# Reading a minibinder's interface with a DinB superfamily protein

The starting design is a 73-residue minibinder with three helices, which lie against a short strand-and-loop stretch of a DinB superfamily protein from Actinomycetes. Its C-terminal tail reaches toward the target's neighbouring helices. All structures and binding effects here are predicted by computation, and none is measured.

Target: MDSTANERTMLEQMLDVQRGEIAALLEGINESQARASLVPSLTTLLGLVKHATFVERVWFHSRVAGVPREELAIPVTVDESFVLVDEDTVDSVRAAYLEACARSREIAAQHDLDNEWEWHGRPVSLRFVHLQLVQELARHAGHGDILVEKLRAAG

Starting design: GLPDTGEPFDFSRVDDYSQDELFELLRRYDANYHRAEAKGDPKAPAFLEIVARLFDTLVERYGFAAVLRNLPD

Most of the contact is with target residues E118 to R122. Binder helix 2 lines this stretch with L48, V51, A52, F55 and D56, while helix 3 adds F64 and L68 near target W119. Each step below edits the incumbent, meaning the best design so far, and every edit is to the binder.

## Helix 2 at the target's H120–G121 loop

Step 1 is V51S, at a helix 2 valine that rests against target H120. The predicted effect is to reduce binding, so valine stays. Serine only grazes H120, and binder L26, A52 and L71 lose their contacts with the loop too. The valine's nonpolar bulk probably helps seat the loop for its neighbours.

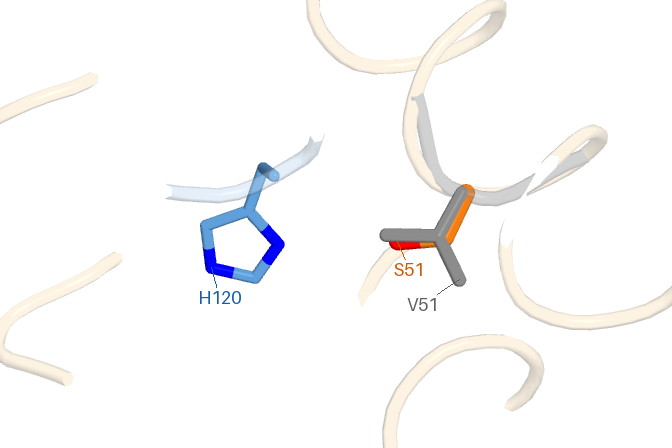
V51S beside target H120, with the old binder overlaid on the new pose, the old side chain gray, the new one orange and target residues blue. These views use one predicted model apiece and draw its polar contacts as dashes; the discussion ignores those that don't recur across predictions.

Step 2, A52D, replaces the alanine lying against target G121. Following this edit, modelled binding is reduced. The aspartate touches target H120 but sits near the negative charge of target E118. Binder L26 and V51 come off H120, and binder P72 loses its backbone hydrogen bond to target W59. Repulsion between the carboxylates may be shifting the whole binder.

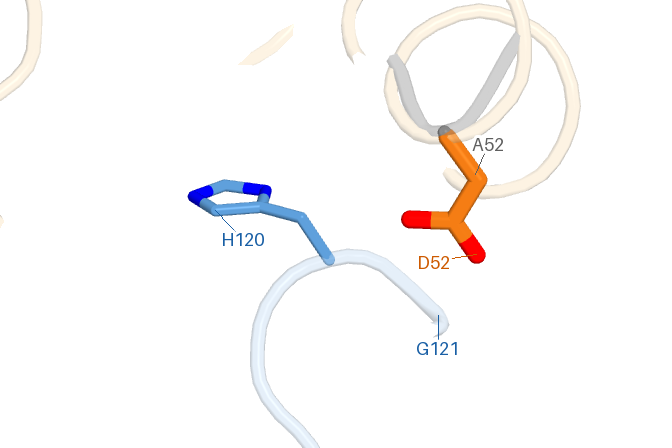
A52D with target H120 and G121, the old binder overlaid on the new pose.

Step 3 tries A52V at the same contact with target G121. This binder is predicted to roughly match the incumbent, which remains the starting design. Valine still meets G121, while binder H34 gains a hydrogen bond to target E118 and binder L26 leaves target H120. There seems to be room for a little more bulk, but no reward for it.

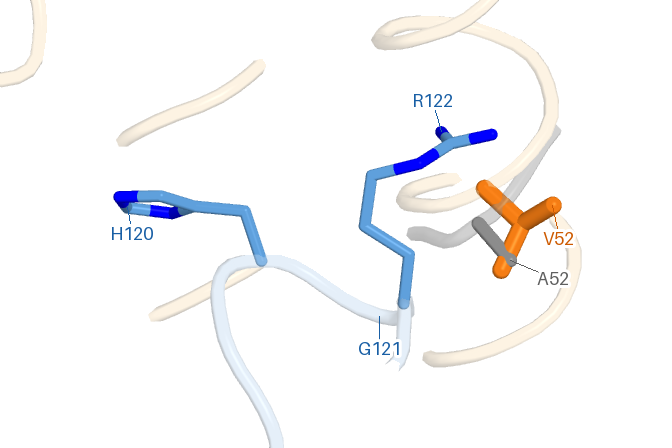
A52V with target H120, G121 and R122.

## The tail and the contact with target E118

Step 4 is L48H/D73P. Binder L48, in helix 2, leans on target E118 and G121. The terminal D73 forms a salt bridge with target R69 and a backbone hydrogen bond with target R63. On evaluation, this binder is predicted to bind more strongly than the incumbent, and both edits carry forward.

H48 now hydrogen-bonds to target E118, plausibly a better match for a carboxylate than leucine offers. P73 trades the salt bridge for a hydrophobic patch of target F54, V58 and W59. Nearby, binder L71 gains target W119, and the backbone of binder P72 hydrogen-bonds to target W119 and H120, although binder L26, A52 and F64 each give up some packing. The edits arrive together, so neither can claim the gain alone.

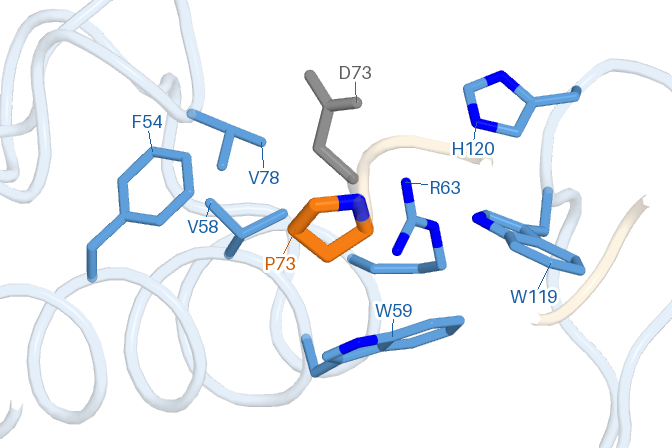
D73P with target F54, V58, W59, R63, V78, W119 and H120.

Step 5, R35K/H48N, changes a helix 1 arginine resting on target V76 and the histidine bonded to target E118. Relative to the incumbent, predicted binding deteriorates sharply, and both edits are dropped. Yet K35 still touches V76, and N48 still hydrogen-bonds to E118. The contacts do not explain this large loss or show which edit causes it.

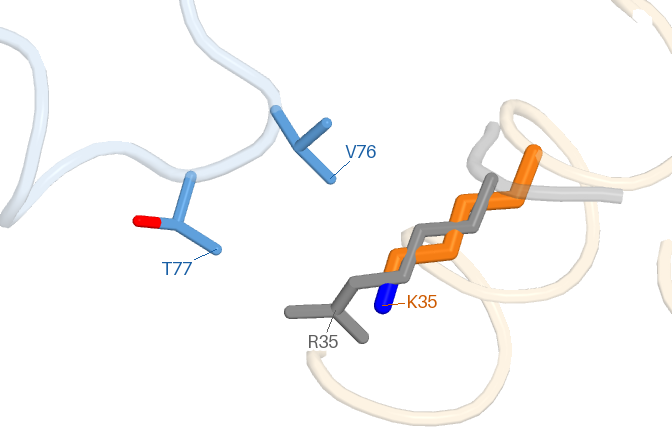
R35K with target V76 and T77.

## Helices 1 and 2 along the target surface

Step 6 is A52Y, at an alanine that now only skims target H120 and G121. What this variant does to computed binding is reduce it. Tyrosine makes contact with G121, and binder A38 picks up target E70, so added contact is no guarantee of a better design. Since valine is tolerated, the ring may simply be too large to sit comfortably against this loop.

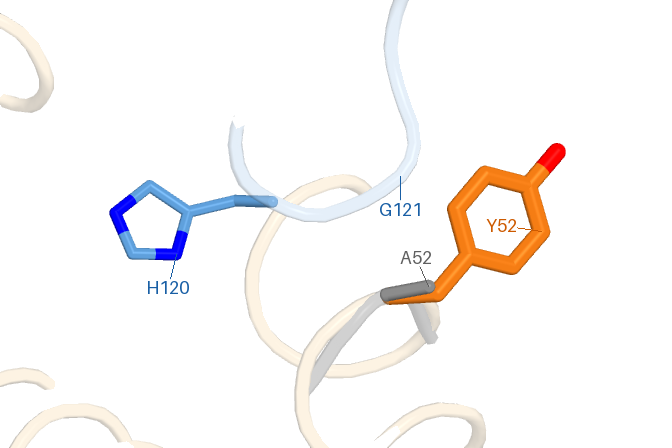
A52Y with target H120 and G121.

Step 7 returns to A52V, starting from that same light contact with the loop. After the edit, predicted binding is essentially unaltered, and alanine stays. Valine reaches target G121, binder F64 and the P73 backbone gain contacts with target W119, and binder P72 stops packing against target H120. These shifts apparently amount to little.

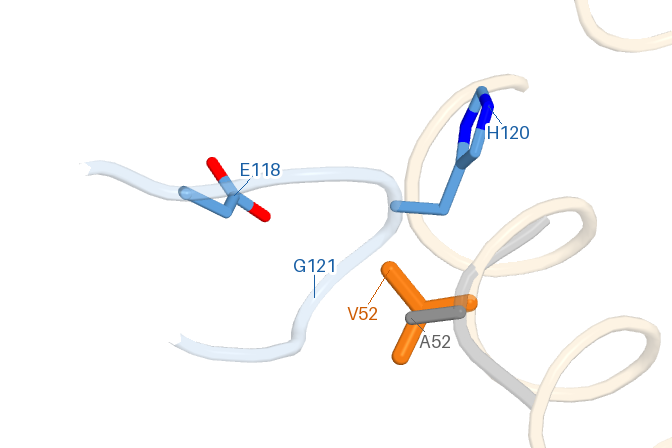
A52V with target E118, H120 and G121.

Step 8 is D30P/F55M. Binder D30, in helix 1, hardly reaches target H120, whereas F55 in helix 2 spans target W119, H120 and R122. The edited binder is expected to underperform the incumbent. P30 now presses on H120, but M55 retains only W119 and R122. Binder H34 also loses its hydrogen bond to target R69, and binder L68 leaves target F128. Proline could distort helix 1, and methionine lacks the ring's broad face, so either edit might be responsible.

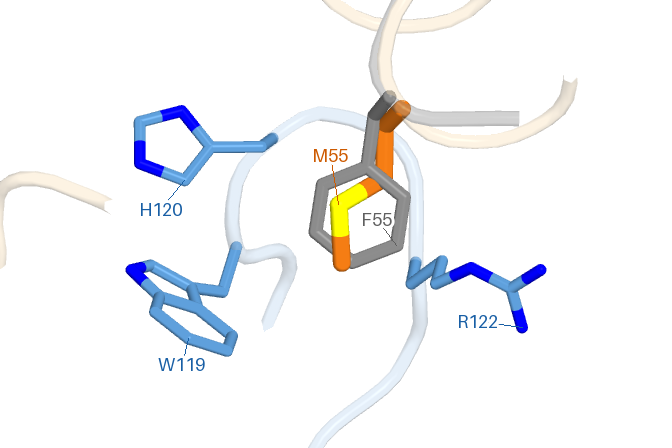
F55M with target W119, H120 and R122.

Step 9, H34Q, replaces the helix 1 histidine that both lies against target R69 and hydrogen-bonds to it. This binder is modelled to bind more weakly than the incumbent. Glutamine finds no lasting partner, and binder R35 slips off target V76. New contacts from binder L26 and D30 to target H120, and from binder H48 to target E118, do not compensate. The flat imidazole likely gives the arginine a surface that a flexible amide cannot.

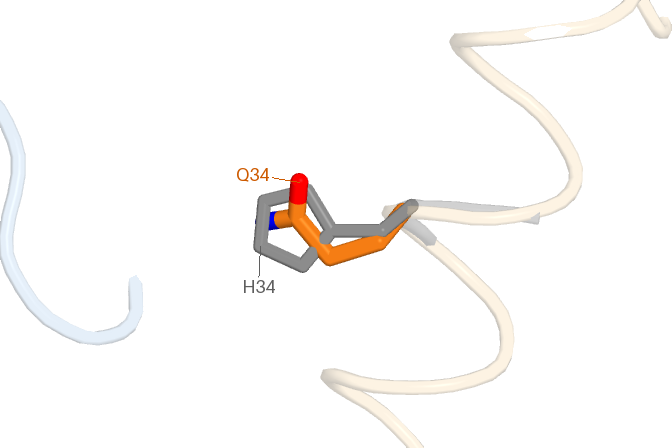
H34Q, with the old binder overlaid on the new pose and no target residue near enough to draw.

## Around target R122, W119 and F128

Step 10 is V59L, further along helix 2, where valine only brushes target R122. Predicted binding improves on the incumbent, and V59L joins L48H/D73P. Leucine packs against R122, although binder L68 loses target W119. Arginine has a nonpolar stem beneath its charged tip, and the longer leucine probably covers surface that valine cannot reach.

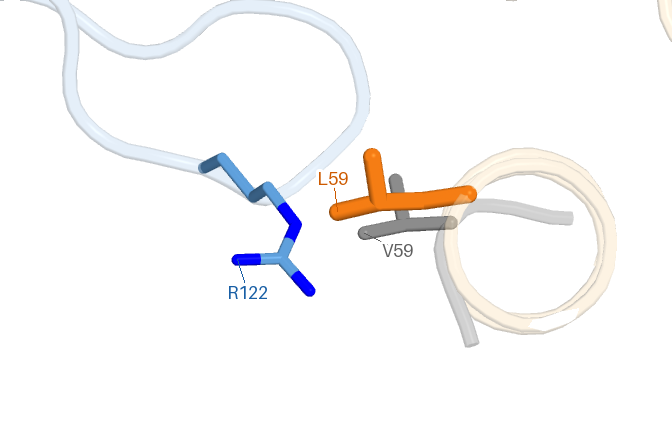
V59L with target R122.

Step 11 tries A52V on this new incumbent, whose alanine still makes only glancing contact with target H120 and G121. The edit does essentially nothing to predicted binding and is not kept. Valine again settles against G121. Glycine has no side chain to interlock with, which may be why closer contact brings so little.

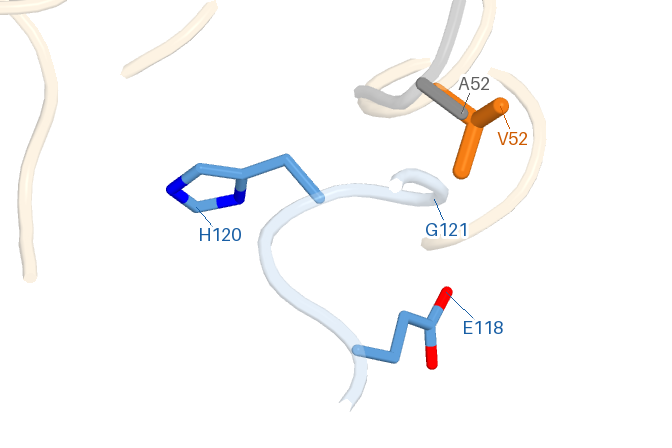
A52V beside target E118, H120 and G121.

Step 12, D56N, removes the charge from the helix 2 aspartate that forms a salt bridge with target R122. Following the edit, computed binding is about the same, so D56 remains. Asparagine hydrogen-bonds to R122 instead. A neutral polar partner appears sufficient, perhaps because the cost of shedding water offsets much of the salt bridge's attraction.

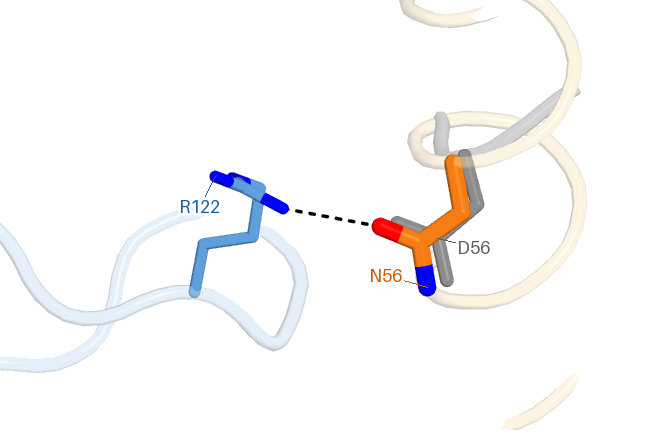
D56N with target R122.

Step 13 is A52V/F64E, pairing the alanine at the edge of the H120–G121 loop with a helix 3 phenylalanine that sits against target F128. This binder is predicted to fall short of the incumbent. V52 meets target G121 as before, but E64 holds no stable contact. Binder P73 loses a backbone hydrogen bond to target R63, while binder L68 regains target W119. Because A52V alone is neutral on this same incumbent, F64E is the likely cause: a carboxylate is a poor partner for an aromatic face.

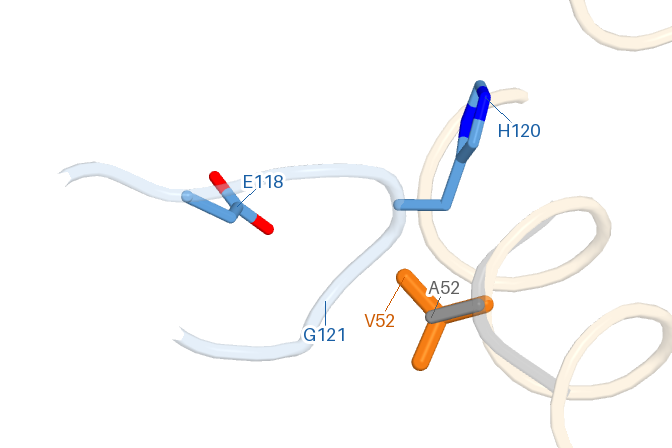
A52V, from the paired edit, with target E118, H120 and G121.

Step 14, F55W, enlarges the ring that spans target W119, H120 and R122. Evaluated against the incumbent, this variant is expected to bind more weakly. Tryptophan keeps H120 and R122 but loses W119. Methionine in step 8 also misses part of this surface, suggesting that phenylalanine's shape matters more than size or hydrophobicity alone.

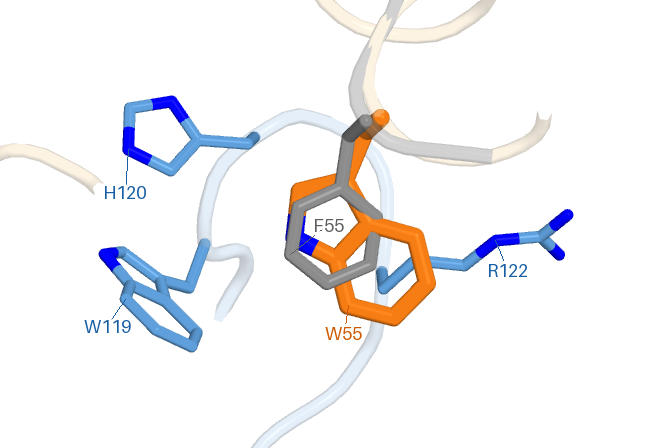
F55W with target W119, H120 and R122.

## Target H120 and the surrounding charges

Step 15 is D30N, at the helix 1 aspartate on the fringe of target H120. Relative to the incumbent, predicted binding persists unchanged, and the edit is set aside. Asparagine is just as peripheral, so the charge here seems to matter little.

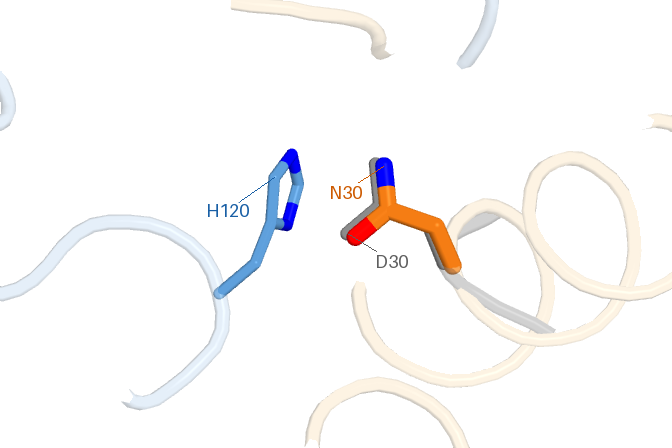
D30N with target H120.

Step 16, L71A, shortens a tail leucine that touches target W119 and H120. Its modelled effect is to improve binding, and it becomes part of the incumbent. Alanine keeps W119 and lets go of H120, while binder P73 gains contact with target V78. A smaller side chain may allow the tail to settle more snugly onto the hydrophobic patch.

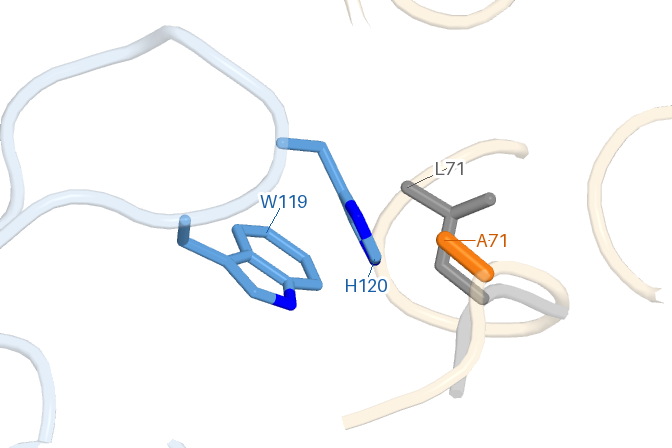
L71A with target W119 and H120.

Step 17, D56E, lengthens the acid paired with target R122. With this edit, predicted binding is effectively unaltered, and aspartate stays. Glutamate forms the same salt bridge, presumably because both side chains are flexible enough to absorb the extra length.

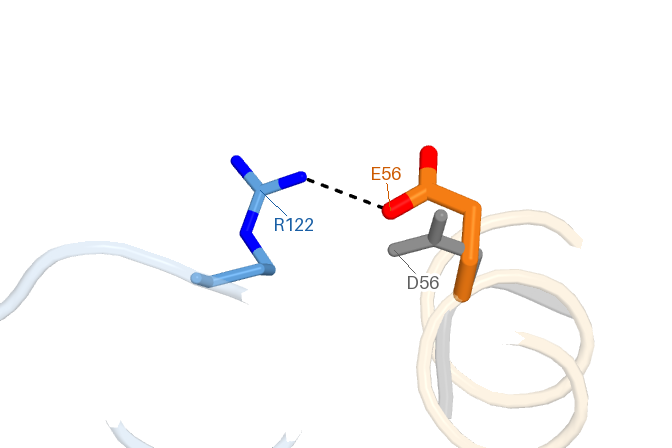
D56E with target R122.

Step 18 is R69E, at the binder's own R69 in helix 3, which lies against target R139 despite their shared positive charge. The variant is computed to be about level with the incumbent and is not adopted. E69 does form a salt bridge with R139, so the contacts alone would suggest a gain. Water may screen this pair enough that its charges count for little.

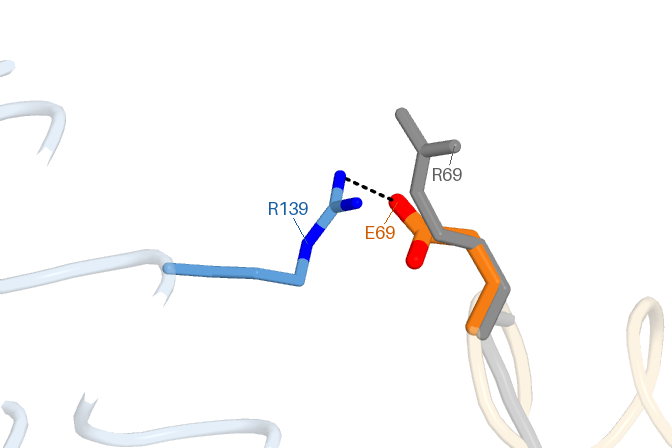
Binder R69E with target R139.

## The interface as a whole

The best design in the series is L48H/V59L/L71A/D73P, which ranks far above the start in predicted binding and has a confidently modelled interface.

Final design: GLPDTGEPFDFSRVDDYSQDELFELLRRYDANYHRAEAKGDPKAPAFHEIVARLFDTLLERYGFAAVLRNAPP

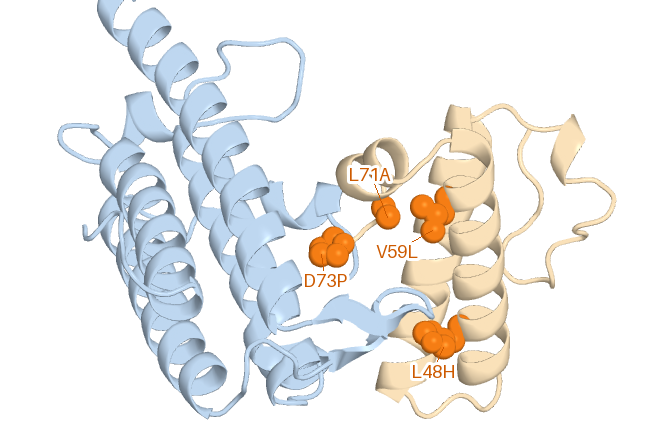
The final complex, with the target pale blue, the binder pale orange and the side chains that differ from the start as orange spheres.

The predictions favor a binder whose helix 2 fits closely along target E118 to R122. That means a small hydrophobic valine at 51 against target H120, phenylalanine at 55 across target W119, H120 and R122, and leucine at 59 to reach R122. On the flanks, they favor histidine at 34 against target R69 and an aromatic residue at 64 against target F128.

In the tail, they prefer a small alanine at 71. Proline at 73, on target F54, V58, W59 and V78, and histidine at 48, bonded to target E118, are supported as a pair. Binder position 56 accepts aspartate, glutamate or asparagine, and neither neutralizing 30 nor reversing the charge at 69 makes an appreciable difference.

The predictions count against serine at 51, tryptophan at 55, glutamine at 34 and, most likely, an acid at 64. Position 52 is best kept small and uncharged, as alanine or valine. They also disfavor the pairs D30P/F55M and especially R35K/H48N, however conservative the latter looks.